The surface this nanobody covered was a patch of helix, strand edge and loop, where hydrophobic side chains lay among charged ones. It belonged to an SGNH hydrolase-type esterase domain-containing protein from a Candidatus Rokubacteria bacterium.

Target sequence: MTAEQMIAGLKQLAVRARTAGIKIFGGTLLPFENETFLPGAWTPAREKTRQAVNEWIREGGAFDAVIDFDQALRDPEHPTSMVPAYDCGDHLHPGDLGYTKMGDAIELKLFE

Starting nanobody: EVQLVESGGGLVQAGGSLRLSCVASGISYIIVRMAWYRQPPGNERDWVATIAGRRTEYADSVKGRFTVSRDNAKNTLYLQMNSLEPEDTATYYCWDGFRDIWGQGTLVTVSS

In silico complex, binder last:
Amino acid sequence: MTAEQMIAGLKQLAVRARTAGIKIFGGTLLPFENETFLPGAWTPAREKTRQAVNEWIREGGAFDAVIDFDQALRDPEHPTSMVPAYDCGDHLHPGDLGYTKMGDAIELKLFE
Amino acid sequence: EVQLVESGGGLVQAGGSLRLSCVASGISYIIVRMAWYRQPPGNERDWVATIAGRRTEYADSVKGRFTVSRDNAKNTLYLQMNSLEPEDTATYYCWDGFRDIWGQGTLVTVSS
């Protein structure tokens, strides 16, 4: 799936939410370099796609607010991977601390 | 609670420049729509500029002289004000378009 295809899908969701009078929040995509869940799924081209989609989520103006999961969980030293402490071990899924960090990033203030 | 704190106001001579900042604290998400307003002494609050993602809009009176920008990593909204005129004298307010929350304001005085 290309960045364009993903963005088009997210735009359609945002339009439907707006038509229904529902607030819609965007969440950025987590890094997954070296993931072992689906061998060979990560490629440099797919990382470029993730970055393009995340840039659009942050900057495209479609959402009422953006939860930056990527920034919250990525390793500053290796930003295409999660902080090891947040990783369940497969470099794709958060572990307990990672899911706690994601939950903390979804502030209740968003729903007031 | 979300708090918006403006800074950078002061006294400046006509033709001068100032850069205002507005820091959003108490949240970890990105506020997608933010704006600057100003209230001249003895007058009503007037819209100055809006930013939503990358899209910017300006009041006719400030186009070409003022630039709104943001740094999402710092939750900070900026207003670069160039070629200032005495008519720009006002208290400048930052506005959160998601929550309808205002900052305390920062005073800009432009002298002849």

All structures and binding changes here came from computation, with nothing measured at the bench. Residues are numbered sequentially along each chain, without an antibody numbering scheme.

At the start, CDR1 lay against the target's strand at A65 and V66 and reached E107 and K109. CDR2 met the helix carrying E55 and E59, and CDR3 stretched from the target's K23 and F25 to its terminal E112. Each step changed the best design so far, which I'll call the working design. Swapped residues are always the nanobody's.

The first step was R55→N, in CDR2, where the arginine had no lasting contact with the target. What this variant did to predicted binding was improve it, and it became the working design. The asparagine hydrogen-bonded to the backbone of the target's G60, so a short polar side chain probably suited this exposed loop.

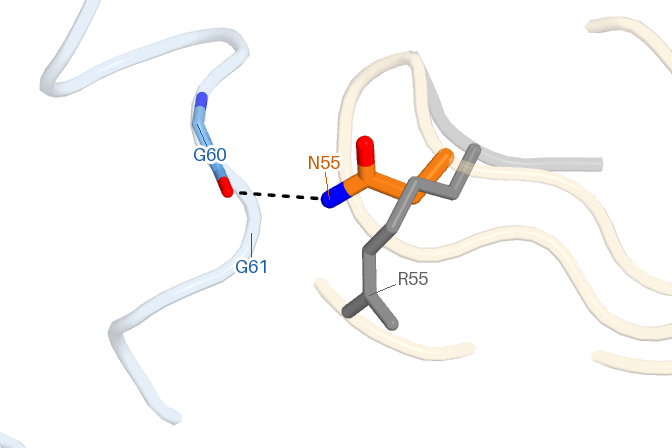
R55→N near the target's G60 and G61, with the old side chain gray, the new one orange and target residues blue. In every panel, a dashed line is a polar contact in that particular model; the text follows the consensus of the predictions, so the two can differ.

Next came Y29→N, in CDR1, replacing a ring that rested on the target's A65, E107 and L110. My read of the prediction was a large loss in affinity, so the tyrosine stayed. The variant could not be placed reliably on the target, presumably because a small amide could not cover that partly hydrophobic surface.

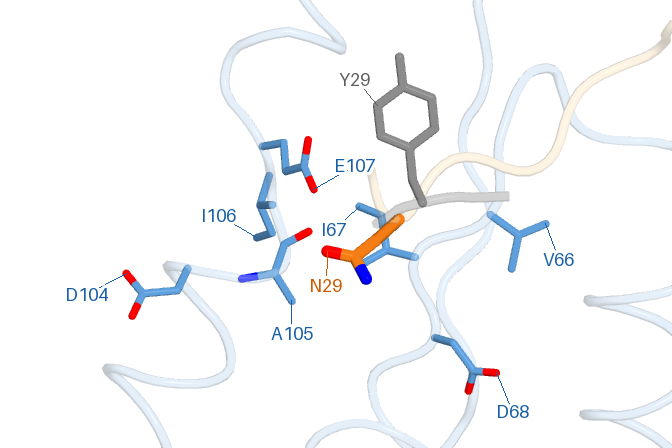
Y29→N laid onto the earlier pose, near the target's V66, I67, A105 and E107.

N55→L replaced the side chain bonded to the target's G60. If tested, it would be expected to come out behind the working design, and it was dropped. Leucine only grazed G60. It is close to asparagine in size but its side chain cannot hydrogen-bond, which suggested that polarity mattered here.

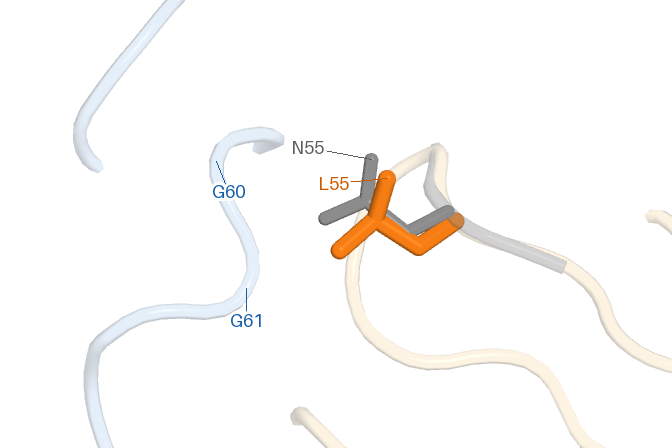
N55→L beside the target's G60 and G61.

F98→V, in CDR3, replaced a ring lying across the target's K23, F25, D64, A65 and L110. Its computed effect was to reduce binding, so the phenylalanine remained. Valine made a backbone hydrogen bond to K23 but seemed too short to cover the patch. The binder's V2 and R99 settled against the target's K109, while its Y29 left A65 and R99 stopped leaning on E112.

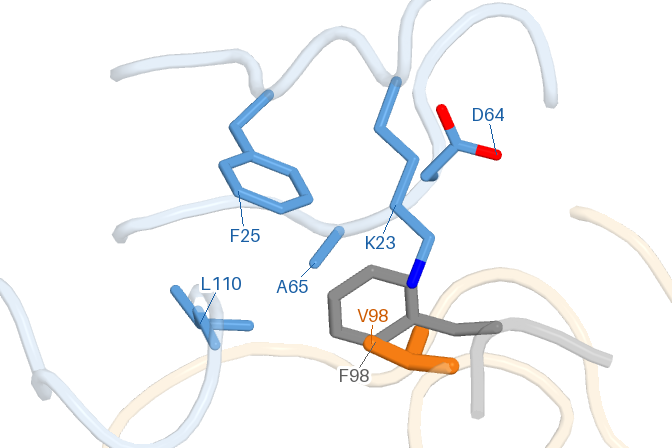
F98→V among the target's K23, F25, D64, A65 and L110.

The following step paired G53→W, at a CDR2 glycine that skimmed the target's R58, E59 and G61, with F98→L at the ring just described. I read the prediction as a large drop in affinity, and neither swap was kept. No dependable pose emerged. Crowding by the tryptophan was plausible, but this step could not separate the swaps.

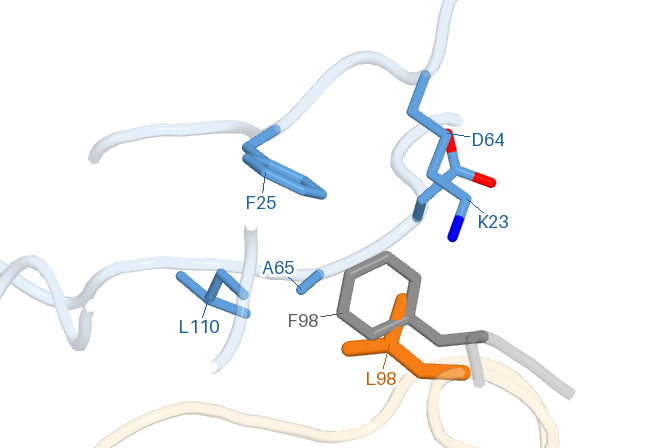
F98→L with the target's K23, F25, D64, A65 and L110.

R99→H, in CDR3, replaced an arginine that hydrogen-bonded to the backbone of the target's K109 and E112 and leaned on E112. In a test, it would be expected to finish far ahead, and it became the working design. The histidine itself only brushed K109. However, the binder's V2 and Y29 now rested on that lysine, and its V32 formed a backbone hydrogen bond with the target's D64, although F98 lost touch with A65. Removing a long, positive side chain near K109 may have let the rest of the interface seat better.

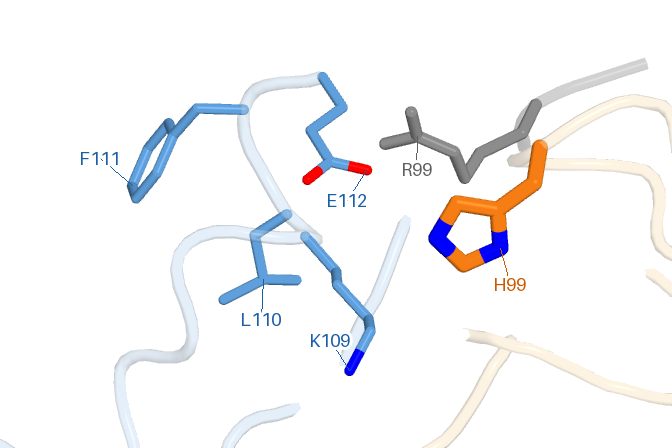
R99→H alongside the target's K109, L110, F111 and E112.

I27→V shortened a CDR1 side chain that lay against the target's K109. What it did to modelled binding was essentially nothing, and the isoleucine stayed. Valine still reached the lysine, apparently supplying enough hydrophobic surface, though the bond from the binder's V32 to D64 disappeared.

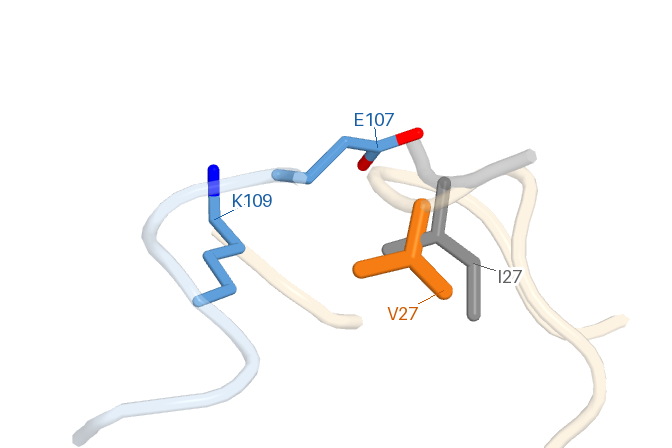
I27→V next to the target's E107 and K109.

G53→E changed only the glycine skimming the target's R58, E59 and G61. My read was a steep fall in predicted affinity, so the glycine was retained. The complex had no trustworthy pose. There was probably little room for a side chain, and an acid near E59 may have added repulsion.

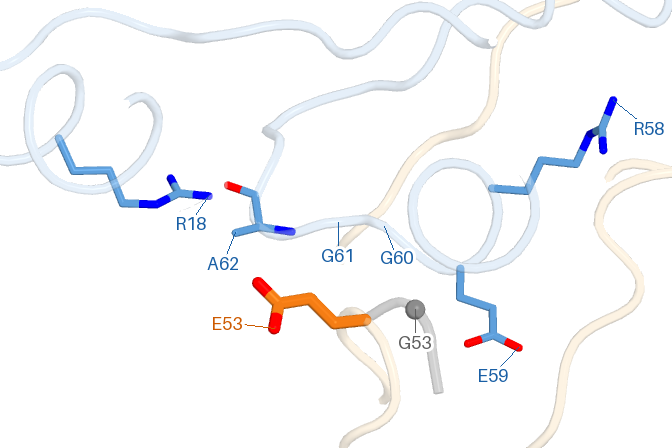
G53→E by the target's R58, E59, G60 and G61.

G53→D put a shorter acid at the same lightly contacting site. Were it tested, it should by the prediction land far behind the working design, and it was discarded. The aspartate pressed on the target's G60. The binder's V32 shifted from G61 to G60 and lost its bond to D64, and the binder's R54 lost its salt bridge with E55. A new hydrogen bond from framework N72 to the target's R58 backbone evidently did not compensate. Even a small side chain seemed to push the interface out of place.

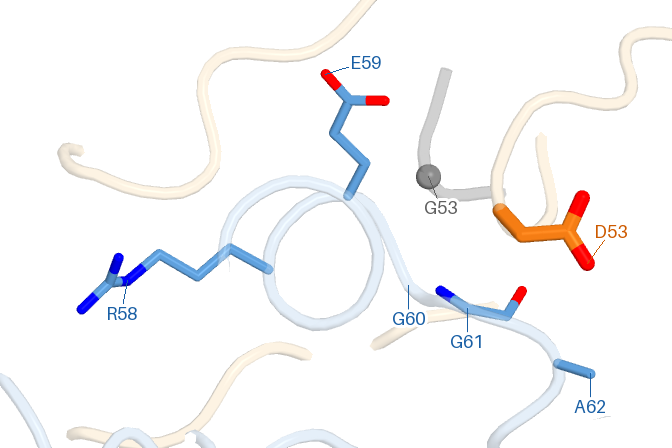
G53→D against the target's loop region from R58 to A62.

R54→I, in CDR2, replaced the arginine that paired with the target's E55, leaned on E59 and bonded to its backbone. The swap was predicted to reduce binding and was not kept. The backbone bond to E59 survived, but the salt bridge went, as did the bond from V32 to D64. This acidic stretch of helix probably favored a positive partner.

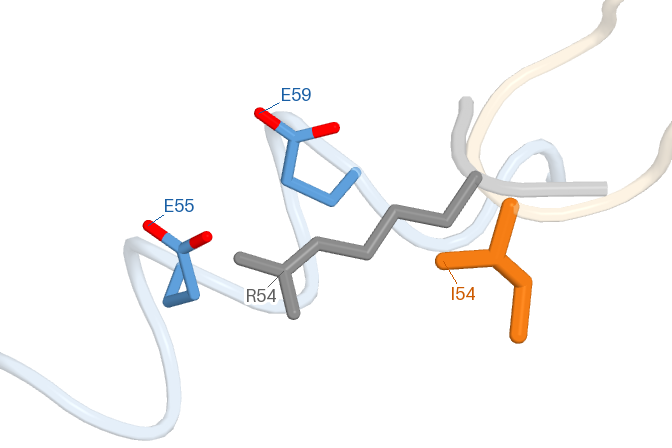
R54→I facing the target's E55 and E59.

I27→K put a charge in place of the isoleucine resting on the target's K109. I took the prediction to mean a large loss in affinity, so the isoleucine remained. The new lysine scarcely reached E107. The binder's V2 and Y29 came off K109, and its I30 came off R58. Repulsion between the lysines was a likely cause, along with the lost hydrophobic contact.

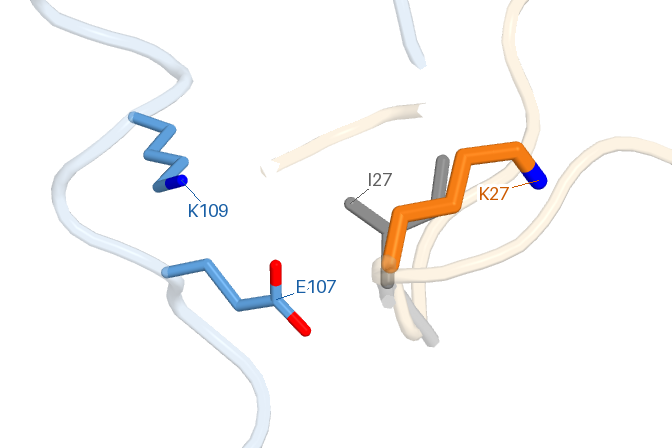
I27→K near the target's E107 and K109.

I30→L and F98→L then came together. In CDR1, I30 lay on the target's R58 and V66 and made a backbone bond with V66, while F98 covered K23, F25, D64 and L110. If tested, the pair would be expected to come out ahead, and both swaps entered the working design. L30 kept the isoleucine's contacts. L98 sat on K23 and F25 and added a backbone hydrogen bond to K23. Leucine may have fitted more neatly at either site, but neither swap could be credited alone.

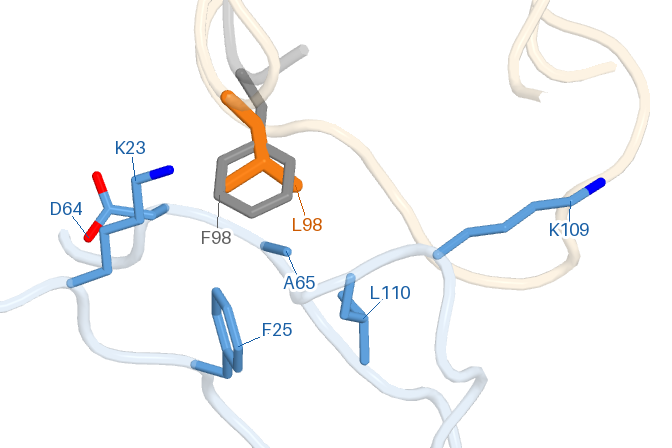
F98→L with the target's K23, F25, D64, A65, K109 and L110.

L98→V shortened the side chain now seated on the target's K23 and F25. Its effect on computed binding was to weaken it, and the leucine stayed. Valine kept the backbone bond to K23, but its side chain lay on D64 instead. As before, it seemed too short to reach F25.

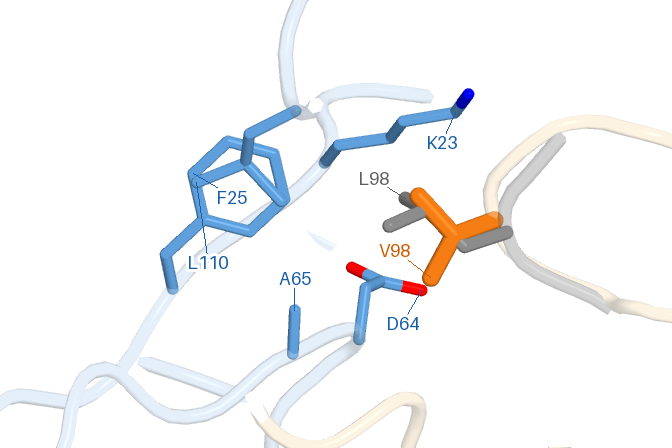
L98→V near the target's K23, F25 and D64.

L98→E replaced that same leucine on K23 and F25 with an acid. My read of the model was a severe loss in affinity, and the swap was dropped. No reliable pose was found. Despite the nearby lysine, a carboxylate probably sat poorly among the target's F25, L110 and acidic D64.

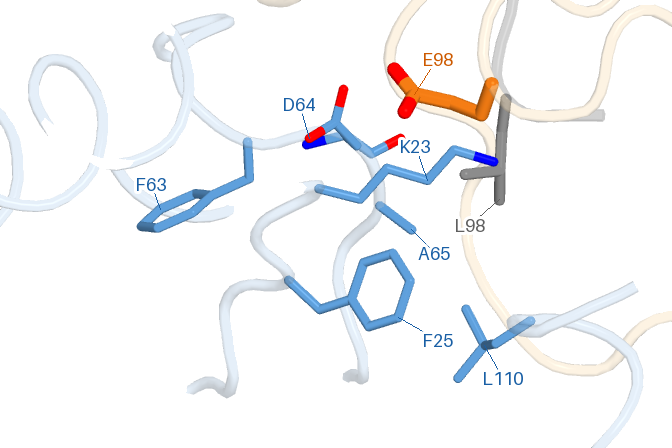
L98→E laid onto the earlier pose, among the target's K23, F25, D64 and L110.

R54→H and L98→M together changed the partner of the target's E55 and the leucine on K23 and F25. In a test, this variant would be expected to trail the working design, so neither was kept. Histidine traded the salt bridge for a hydrogen bond to E55, while keeping the backbone bond to E59 and leaning on that residue. Methionine stayed bonded to K23 and spread over K23, D64, A65 and L110, but missed F25. Either loss could have been responsible.

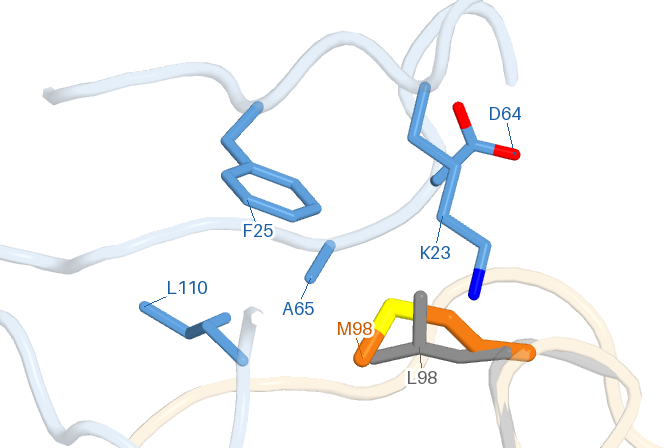
L98→M among the target's K23, F25, D64, A65 and L110.

Y29→N was then combined with G53→L. The tyrosine by now rested on the target's E107, K109 and L110, and the glycine still skimmed R58, E59 and G61. What the pair did to predicted binding was cut it sharply, leaving the working design unchanged. The pose was uncertain. Both positions had already resisted single swaps, so either or both may have contributed.

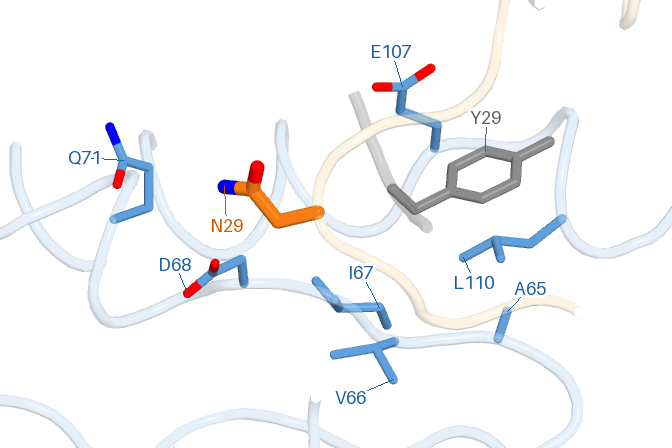
Y29→N laid onto the earlier pose, near the target's A65, V66, E107 and L110.

A52→V with G53→R enlarged neighboring CDR2 residues, the alanine lightly touching the target's E59 and G61 and the glycine skimming those and R58. I read this as a large predicted loss in affinity, and both swaps were discarded. Again there was no convincing pose. Crowding at position 53 would fit the earlier results, though the valine's share was unknown.

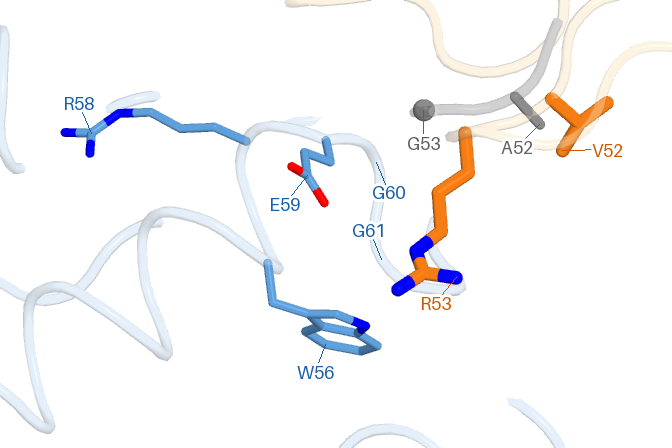
G53→R and A52→V beside the target's W56, R58, E59, G60 and G61.

A52→T changed only the alanine that brushed the target's E59 and G61. If tested, it would be expected to come out level with the working design, and the alanine stayed. Threonine settled against G61, but the binder's N55 lost its bond to G60, so the changes may have cancelled.

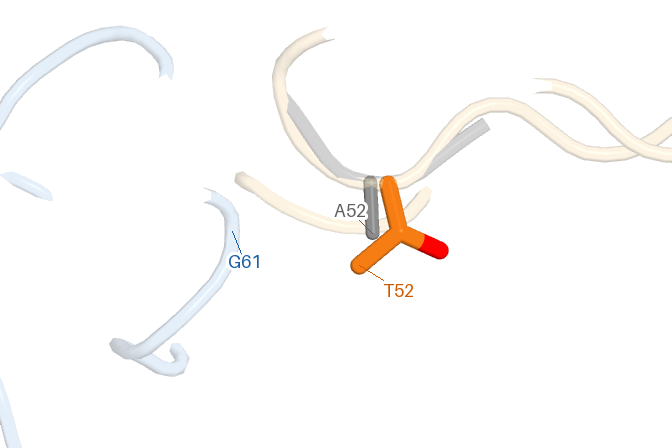
A52→T next to the target's G61.

The best design overall carried I30→L, R55→N, F98→L and R99→H. It was predicted to bind far better than the start, with a confidently modelled interface in which H99 bonded to the target's K109 backbone and leaned on E112.

Final nanobody: EVQLVESGGGLVQAGGSLRLSCVASGISYLIVRMAWYRQPPGNERDWVATIAGRNTEYADSVKGRFTVSRDNAKNTLYLQMNSLEPEDTATYYCWDGLHDIWGQGTLVTVSS

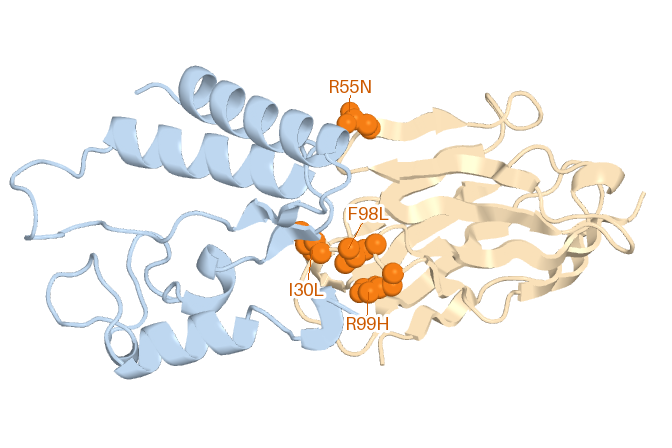
The final complex, with the target pale blue, the binder pale orange and side chains that differ from the start as orange spheres.

For this target, the predictions favored a CDR1 that bonded to the backbone at V66 and D64 through binder positions 30 and 32, with hydrophobic side chains at both. They also favored tyrosine at 29 over the target's E107, K109 and L110, and isoleucine or valine at 27 against K109. In CDR2, they preferred glycine at 53, arginine at 54 to pair with the target's E55, and asparagine at 55 for the G60 backbone, while 52 tolerated alanine or threonine. In CDR3, they favored a hydrophobic side chain at 98 that reached the target's F25, as leucine and phenylalanine did, and histidine over arginine at 99. They argued against every side chain tried at 53, lysine at 27, asparagine at 29, purely hydrophobic replacements at 54 or 55, and valine or an acid at 98.